User: What is the target, and where does the binder sit on it?

Target: MGRPSKFNEETLLDAALVVVDRDGKAATTAGIAAAVGARVGSLYYRFANREVLLLALWVRSIRRFQIDFLAAAGSSRDPGEALAAAAVAIPRYCREHPGEARSLTLFRHEEVLARLEAGGDELAACPGDLREAARGLNDEVVAVMADLTRRRFGSLEPLELVRIAVQQTTYGLVRPFLGSGAGPIPAWLDDMVAAMVPAALAVADSPGWSKGRG

Starting binder: QTLEELVEDFLRAFQRLDEAIEDSDDDDVSSADLLERLFSGDFGGSDDDDIEELEADAQRALKKLLDYVKRNQ

This is the structural model for those sequences.
Amino acid sequence: MGRPSKFNEETLLDAALVVVDRDGKAATTAGIAAAVGARVGSLYYRFANREVLLLALWVRSIRRFQIDFLAAAGSSRDPGEALAAAAVAIPRYCREHPGEARSLTLFRHEEVLARLEAGGDELAACPGDLREAARGLNDEVVAVMADLTRRRFGSLEPLELVRIAVQQTTYGLVRPFLGSGAGPIPAWLDDMVAAMVPAALAVADSPGWSKGRG
Amino acid sequence: QTLEELVEDFLRAFQRLDEAIEDSDDDDVSSADLLERLFSGDFGGSDDDDIEELEADAQRALKKLLDYVKRNQ
Repeated sequence: MGRPSKFNEETLLDAALVVVDRDGKAATTAGIAAAVGARVGSLYYRFANREVLLLALWVRSIRRFQIDFLAAAGSSRDPGEALAAAAVAIPRYCREHPGEARSLTLFRHEEVLARLEAGGDELAACPGDLREAARGLNDEVVAVMADLTRRRFGSLEPLELVRIAVQQTTYGLVRPFLGSGAGPIPAWLDDMVAAMVPAALAVADSPGWSKGRG
Repeated sequence: QTLEELVEDFLRAFQRLDEAIEDSDDDDVSSADLLERLFSGDFGGSDDDDIEELEADAQRALKKLLDYVKRNQ
């Protein structure tokens, strides 16, 4: 039976955040242990392996981002304005919290879901509470996006288009600025994102758009 | 060409590609994964000539949108 760590999980993840901000996916448990003044064995006592440690950081960073995204999504009674505000929250959050934003790139959610079920994968060793958190990670965001879509269009038919426009396209525009040495996220990107969402919603209003998916 | 037209062209091209991949049942490529491939320029070797053409169309539409963005820096 091992002795409890001197460092709680939040302290270890704060150290991991600093190392990931510096090194990205090259971050090592030795580097993280050094950053917090712990032995590597102390980290392995809490996290089965490096991938599980990075998964825990990634889940925390996504949830922190989601606080701002969901606040923006609730910021207007008009669902179109709320969707635009949610999209703009992405570059704003990433500009204000660059280390957290870099951690958002550690995994893709679809990758994580597959790896959690792959018997030989290091992520399969994650504890049950982290596994459930990772699986349900996007549930609240999906529910809010569905609510806004239903209120804007009277149906969920355009939900995928709305999610692509608000979340995925916006993240794609922001992502090149999250790398080491990329410089600050430019302010004009916020204006671009703000203008793109109404354009995308107008596309979703077009007769026959959803039939083209056929 | 307006921003709205560029966004529509990109979203339409992406939708066609996404539908073709979903219908092919070719692998577990999500819409999010596909979109990231387009932004990175990393096109995997599809055997399907129709999918390759749709990828090229989506890439061209994305490039026009990104060029518009760069001009407004």

Advisor: The target is a TetR-family bacterial regulatory protein from Arachnia. The site is a largely hydrophobic helical surface, including L173, W188, M192 and M196, bordered by charged residues such as R108 and R175. The binder has three helices and 73 residues, so every residue numbered above 100 here is the target's. All structures and binding effects are computed, with nothing measured.

User: What does the first candidate, L3R+E36Y+Q73V, do?

Advisor: It is predicted to impair binding severely, and no reliable pose emerges. In the parent, the best design so far, L3 touches M192 and A195, E36 forms salt bridges with R108 and R175, and Q73 rests on W188. Losing the acid or adding charge beside hydrophobic residues could each hurt.

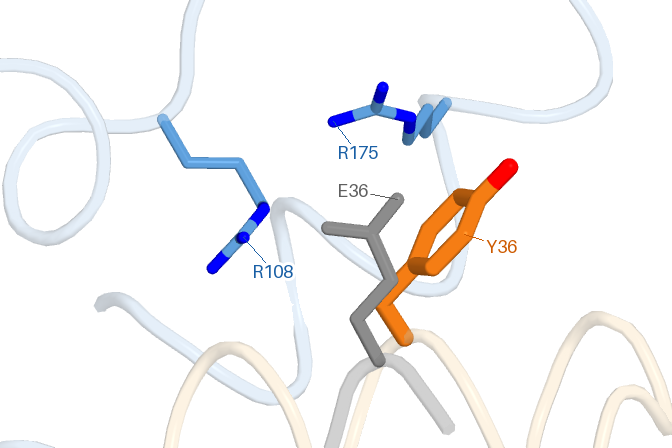
E36Y near R108 and R175, with the old side chain gray, the new one orange and target residues blue. The close-ups each come from a single predicted structure, whose polar contacts are dashed; the text counts only contacts that most of the models share.

User: What about V7A?

Advisor: The modelled interaction gets much stronger, making this the new parent. In helix 1, valine presses against M196, A199 and A200, whereas alanine only grazes A195, M196 and A199. Less bulk probably lets the helix settle closer, since E4 now reaches P198 and E8 reaches A199 and A202.

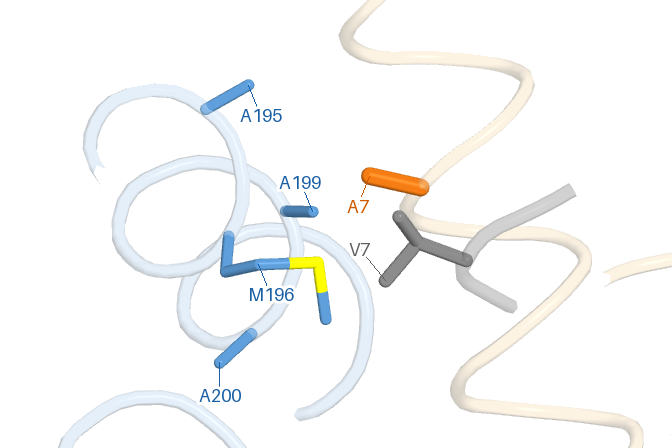
V7A beside A195, M196, A199 and A200.

User: And L11E?

Advisor: It is computed to be highly unfavorable, with no dependable pose. Leucine nestles among L161, A165, M196, A199 and A200. A carboxylate there would presumably give up water without finding a polar partner.

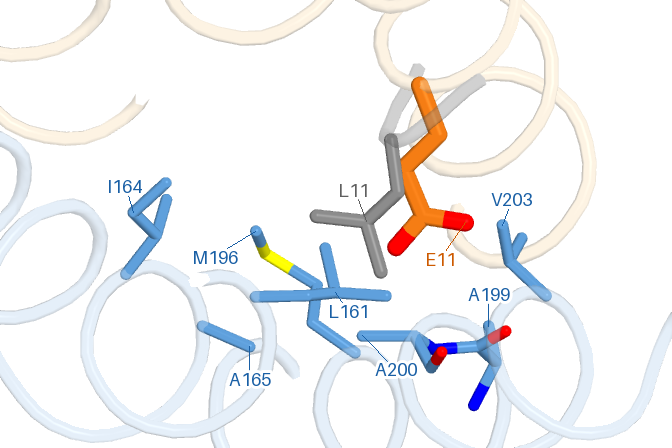
L11E among L161, A165, M196, A199 and A200.

User: How does E36A fare?

Advisor: The modelled interaction gets much weaker. This helix 2 glutamate pairs with R108 in the parent, while alanine makes no lasting target contact. As the sole mutation, it points to the value of an acid near the target's arginines.

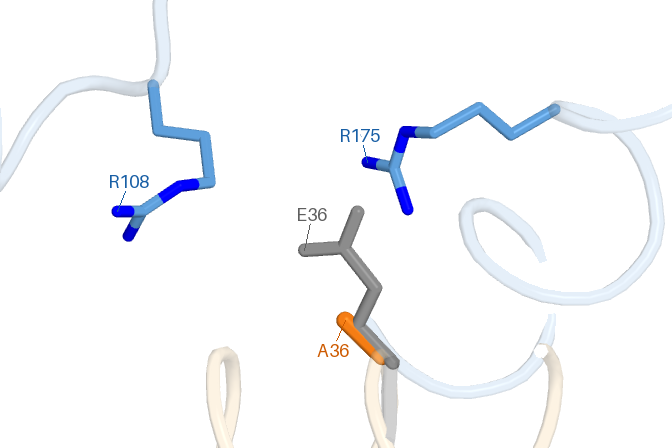
E36A near R108 and R175.

User: What happens with R12H+L66M?

Advisor: The pair is predicted to impair binding greatly. Histidine keeps arginine's contact with V203 but loses its hydrogen bond to S206, while methionine touches W188 and M192 as leucine does. L11 also loses L161 and A165, and Q15 its hydrogen bond to W209. Helix 1 may be shifting, and new polar contacts from D18 and E19 apparently don't compensate.

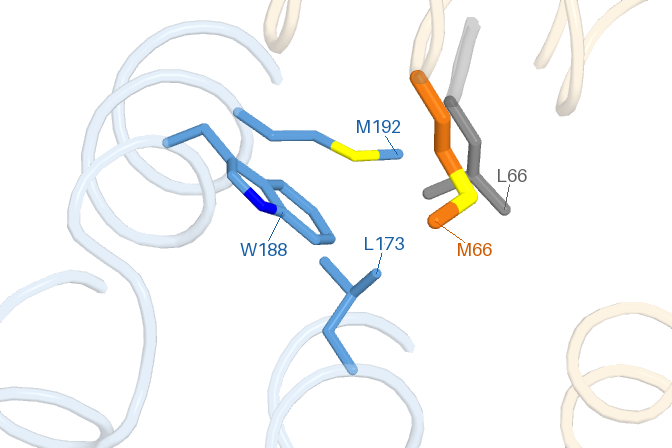
L66M near L173, W188 and M192.

User: And R12L+F39W?

Advisor: This is computed to be strongly unfavorable. Leucine also keeps V203 and forfeits the S206 hydrogen bond. F39 lies against T169, G172 and L173, whereas the larger tryptophan meets L173, P176, F177 and W188, and L35 loses Q168. The missing bond is a suspect in both R12 candidates, but neither isolates it.

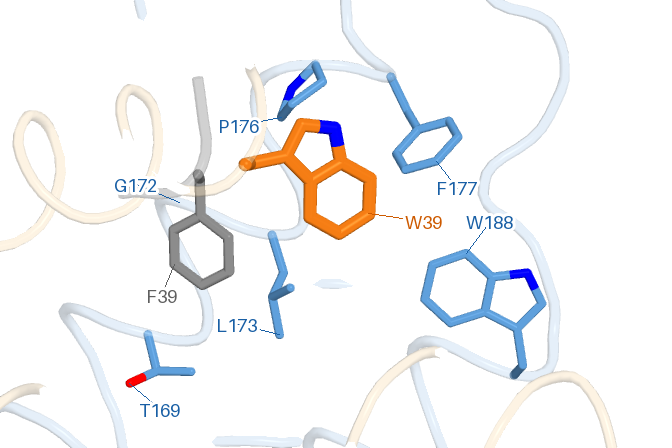
F39W beside T169, G172, L173, P176, F177 and W188.

User: What does L3Y+E8Y+L62F give?

Advisor: A much weaker modelled interaction, with no trustworthy pose. In the parent, L3 touches D191 and A195, E8 lies along A199, A202 and V203, and L62 brushes M192. Three new aromatic rings may crowd this close approach.

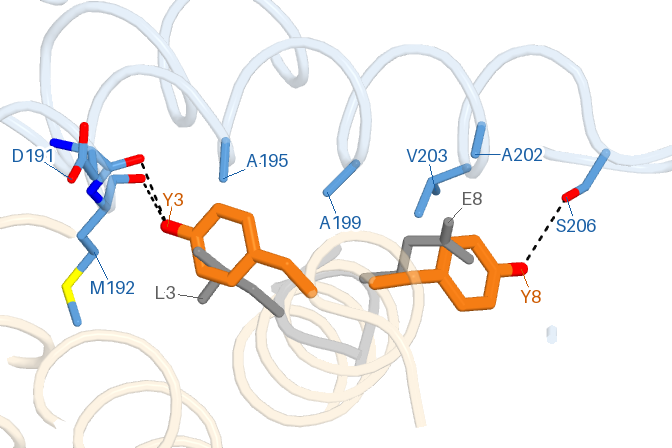
L3Y+E8Y near D191, A195, A199, A202 and V203.

User: How about L11E+L65D+K70Q?

Advisor: Binding is predicted to be badly impaired, and the pose is uncertain. L65 normally covers M192, and K70 leans on W188. L11E alone already disrupts the model at its hydrophobic patch, so little can be concluded about the other two.

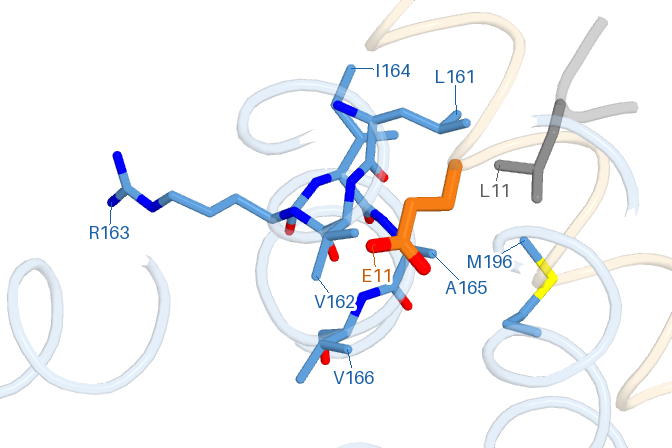
L11E near L161, A165 and M196, with the variant overlaid on the parent's pose.

User: And L65N by itself?

Advisor: It is computed to be very unfavorable. Asparagine still touches M192 from helix 3, and A7 and E36 even gain contacts, so the contacts don't explain the result. A polar amide may simply suit this hydrophobic spot poorly.

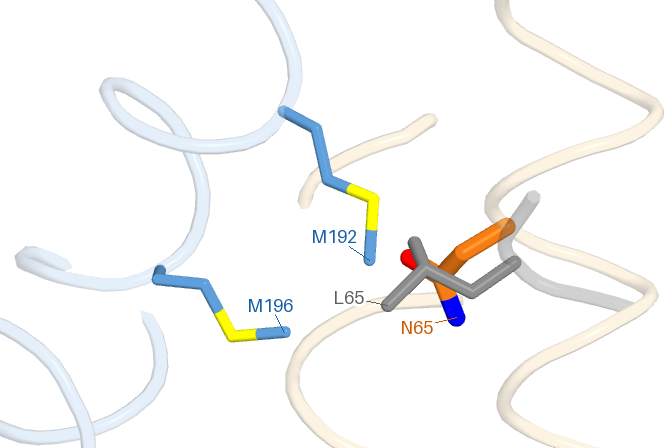
L65N beside M192 and M196.

User: What does E19L+L66T do?

Advisor: The modelled interaction is essentially unchanged, so the parent stays. E19 only skims K211 and G212, and leucine skims K211. Threonine gives up L66's packing on W188 and M192 for a faint touch of M192, suggesting that this packing is dispensable.

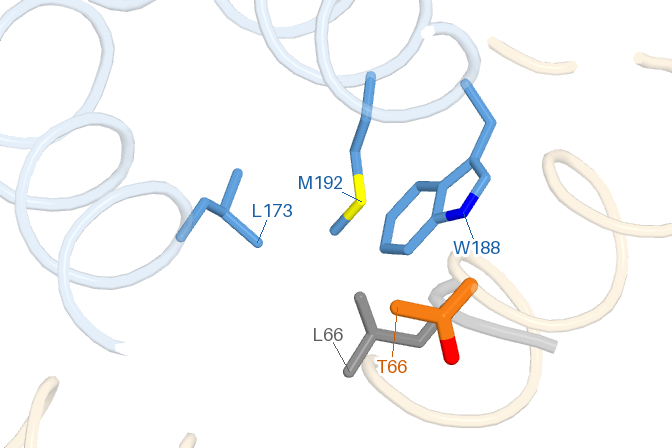
L66T near L173, W188 and M192.

User: And E19D+S30T?

Advisor: This is predicted to improve binding and becomes the parent. The shorter aspartate turns a glancing contact with K211 into a salt bridge, while loop position 30 has no steady target contact either way. The bridge is a plausible cause, though the mutations aren't separated.

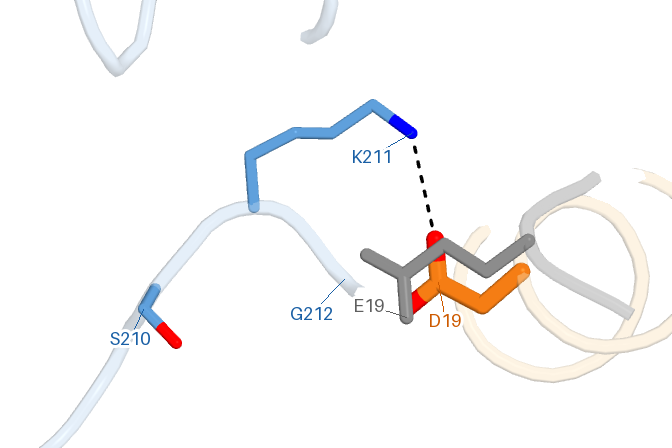
E19D beside S210, K211 and G212.

User: What about L35F?

Advisor: The modelled interaction gets weaker. Leucine rests on Q168, whereas phenylalanine reaches T169, G172 and L173. F39 loses T169, and the E22 salt bridge to K211 disappears. The ring may be competing with F39 for space.

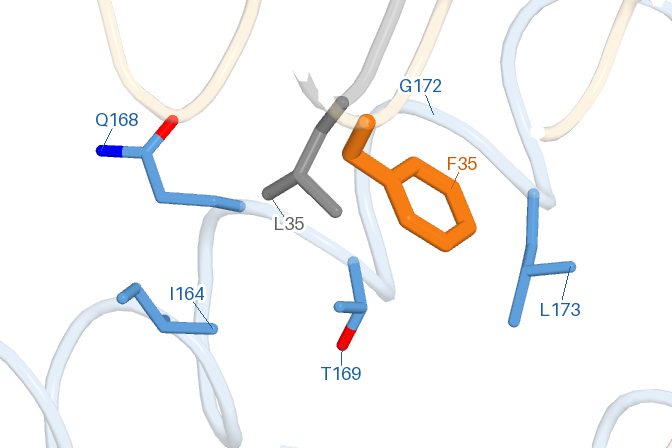
L35F near Q168, T169, G172 and L173.

User: How does I21V+L35A+L66A compare?

Advisor: It is computed to be favorable, and all three mutations carry forward. Position 21 makes no steady target contact before or after. Alanine at 35 trades Q168 for T169, and alanine at 66 leaves W188 and only grazes M192. Meanwhile, A7 gains A195, F14 gains T169 and S31 gains Q168, although E4 and E22 lose contacts. Trimming may allow a closer fit, but no single mutation can be credited.

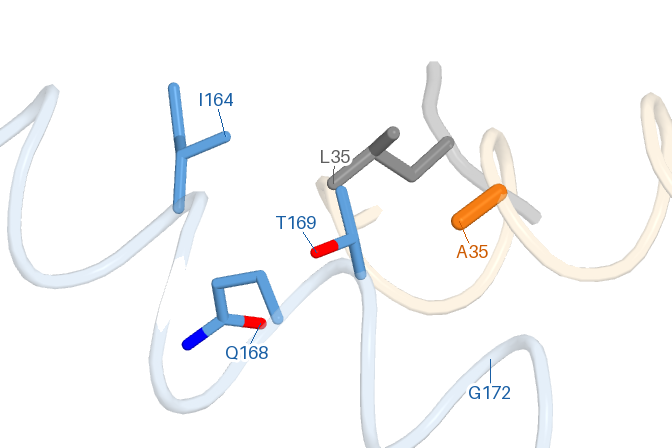
L35A near I164, Q168, T169 and G172.

User: And D19Y+A32M+Q73R?

Advisor: Together they are predicted to impair binding. In this parent D19 only brushes R213 and G214, while tyrosine lies on G212. Methionine swaps A32's contact with Q168 for R108 and Y171, and R73 keeps W188 while adding A187 and a salt bridge to D191. However, D33 loses its bridge to R175, perhaps disturbed by the neighboring methionine.

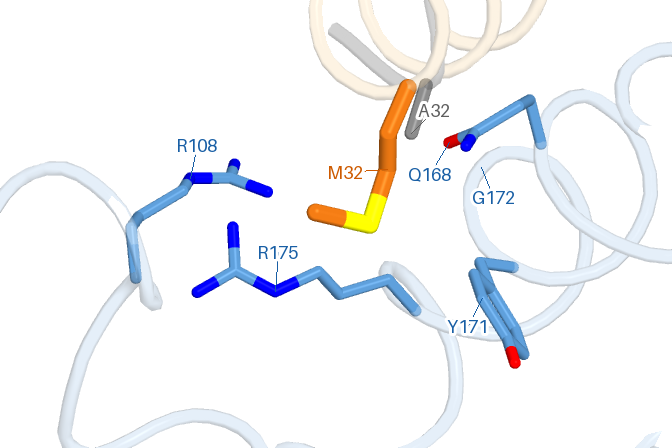
A32M among R108, Q168, Y171, G172 and R175.

User: What comes of D23W+S31N+K70M?

Advisor: The modelled interaction gets weaker. Tryptophan loses D23's salt bridge to R213 and finds no stable replacement. N31 adds a hydrogen bond to its Q168 contact, but A32 loses Q168, and methionine touches W188 as K70 does. The lost charge pair is one possible explanation.

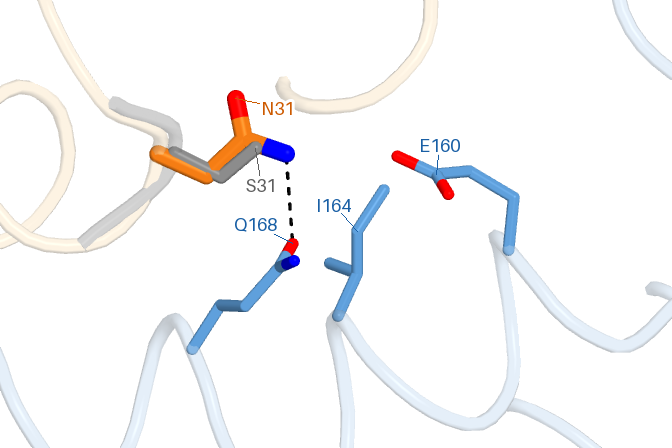
S31N near E160, I164 and Q168.

User: And L3K+L65F+V69I?

Advisor: Predicted binding stays about level, so the parent is kept. Lysine retains L3's contact with A195. F65 extends from M192 to A195 and M196, and I69 adds D191 to W188 and M192, while L62 loses M192. Position 65 seems to tolerate a larger hydrophobic group, at least in this combination.

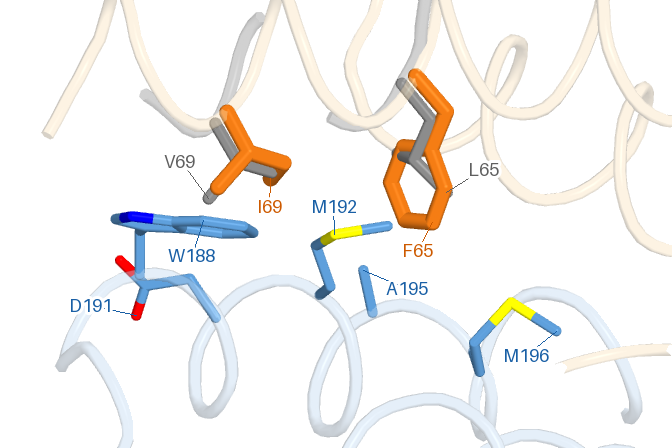
L65F+V69I beside W188, D191, M192, A195 and M196.

User: Which design is best overall?

Advisor: The one carrying V7A+E19D+I21V+S30T+L35A+L66A. Its modelled interaction is much stronger than the starting binder's, and its interface is confidently predicted.

Final binder: QTLEELAEDFLRAFQRLDDAVEDSDDDDVTSADLAERLFSGDFGGSDDDDIEELEADAQRALKKLADYVKRNQ

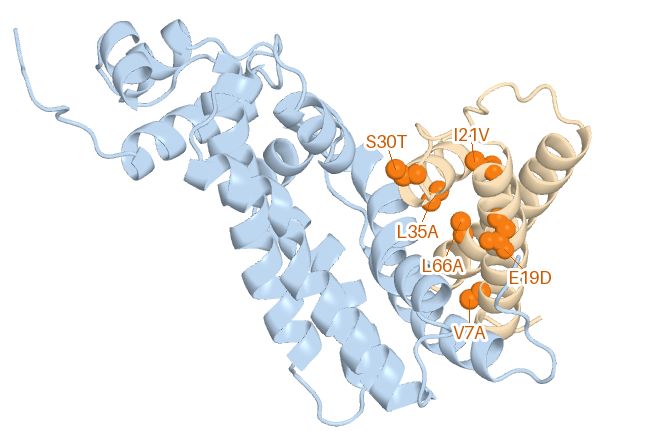
The final complex, with the target pale blue, the binder pale orange and the mutated side chains as orange spheres.

User: So what does this target want from a binder?

Advisor: The predictions favor hydrophobic side chains at the center, with small residues where the helices approach closely. The clearest cases, each from a single mutation, are alanine at 7 beside A195, leucine at 11 against A165, M196, A199 and A200, a nonpolar residue at 65 on M192, and an acid at 36 near R108 and R175.

In the final model, F10 and F14 also cover T169, F39 meets L173, P176, F177 and W188, and V69 touches W188 and M192. Around the rim, R12 hydrogen-bonds to S206, Q15 to W209, D23 pairs with R213, and D33 with R108 and R175. These look worth keeping, though none is tested alone. Alanine at 35 and 66 and aspartate at 19 are favored only within combinations.

The predictions argue against charge at 11, a polar side chain at 65, removing the acid at 36, and extra bulk at 7 or 35. Additional contacts do not by themselves mean stronger predicted binding.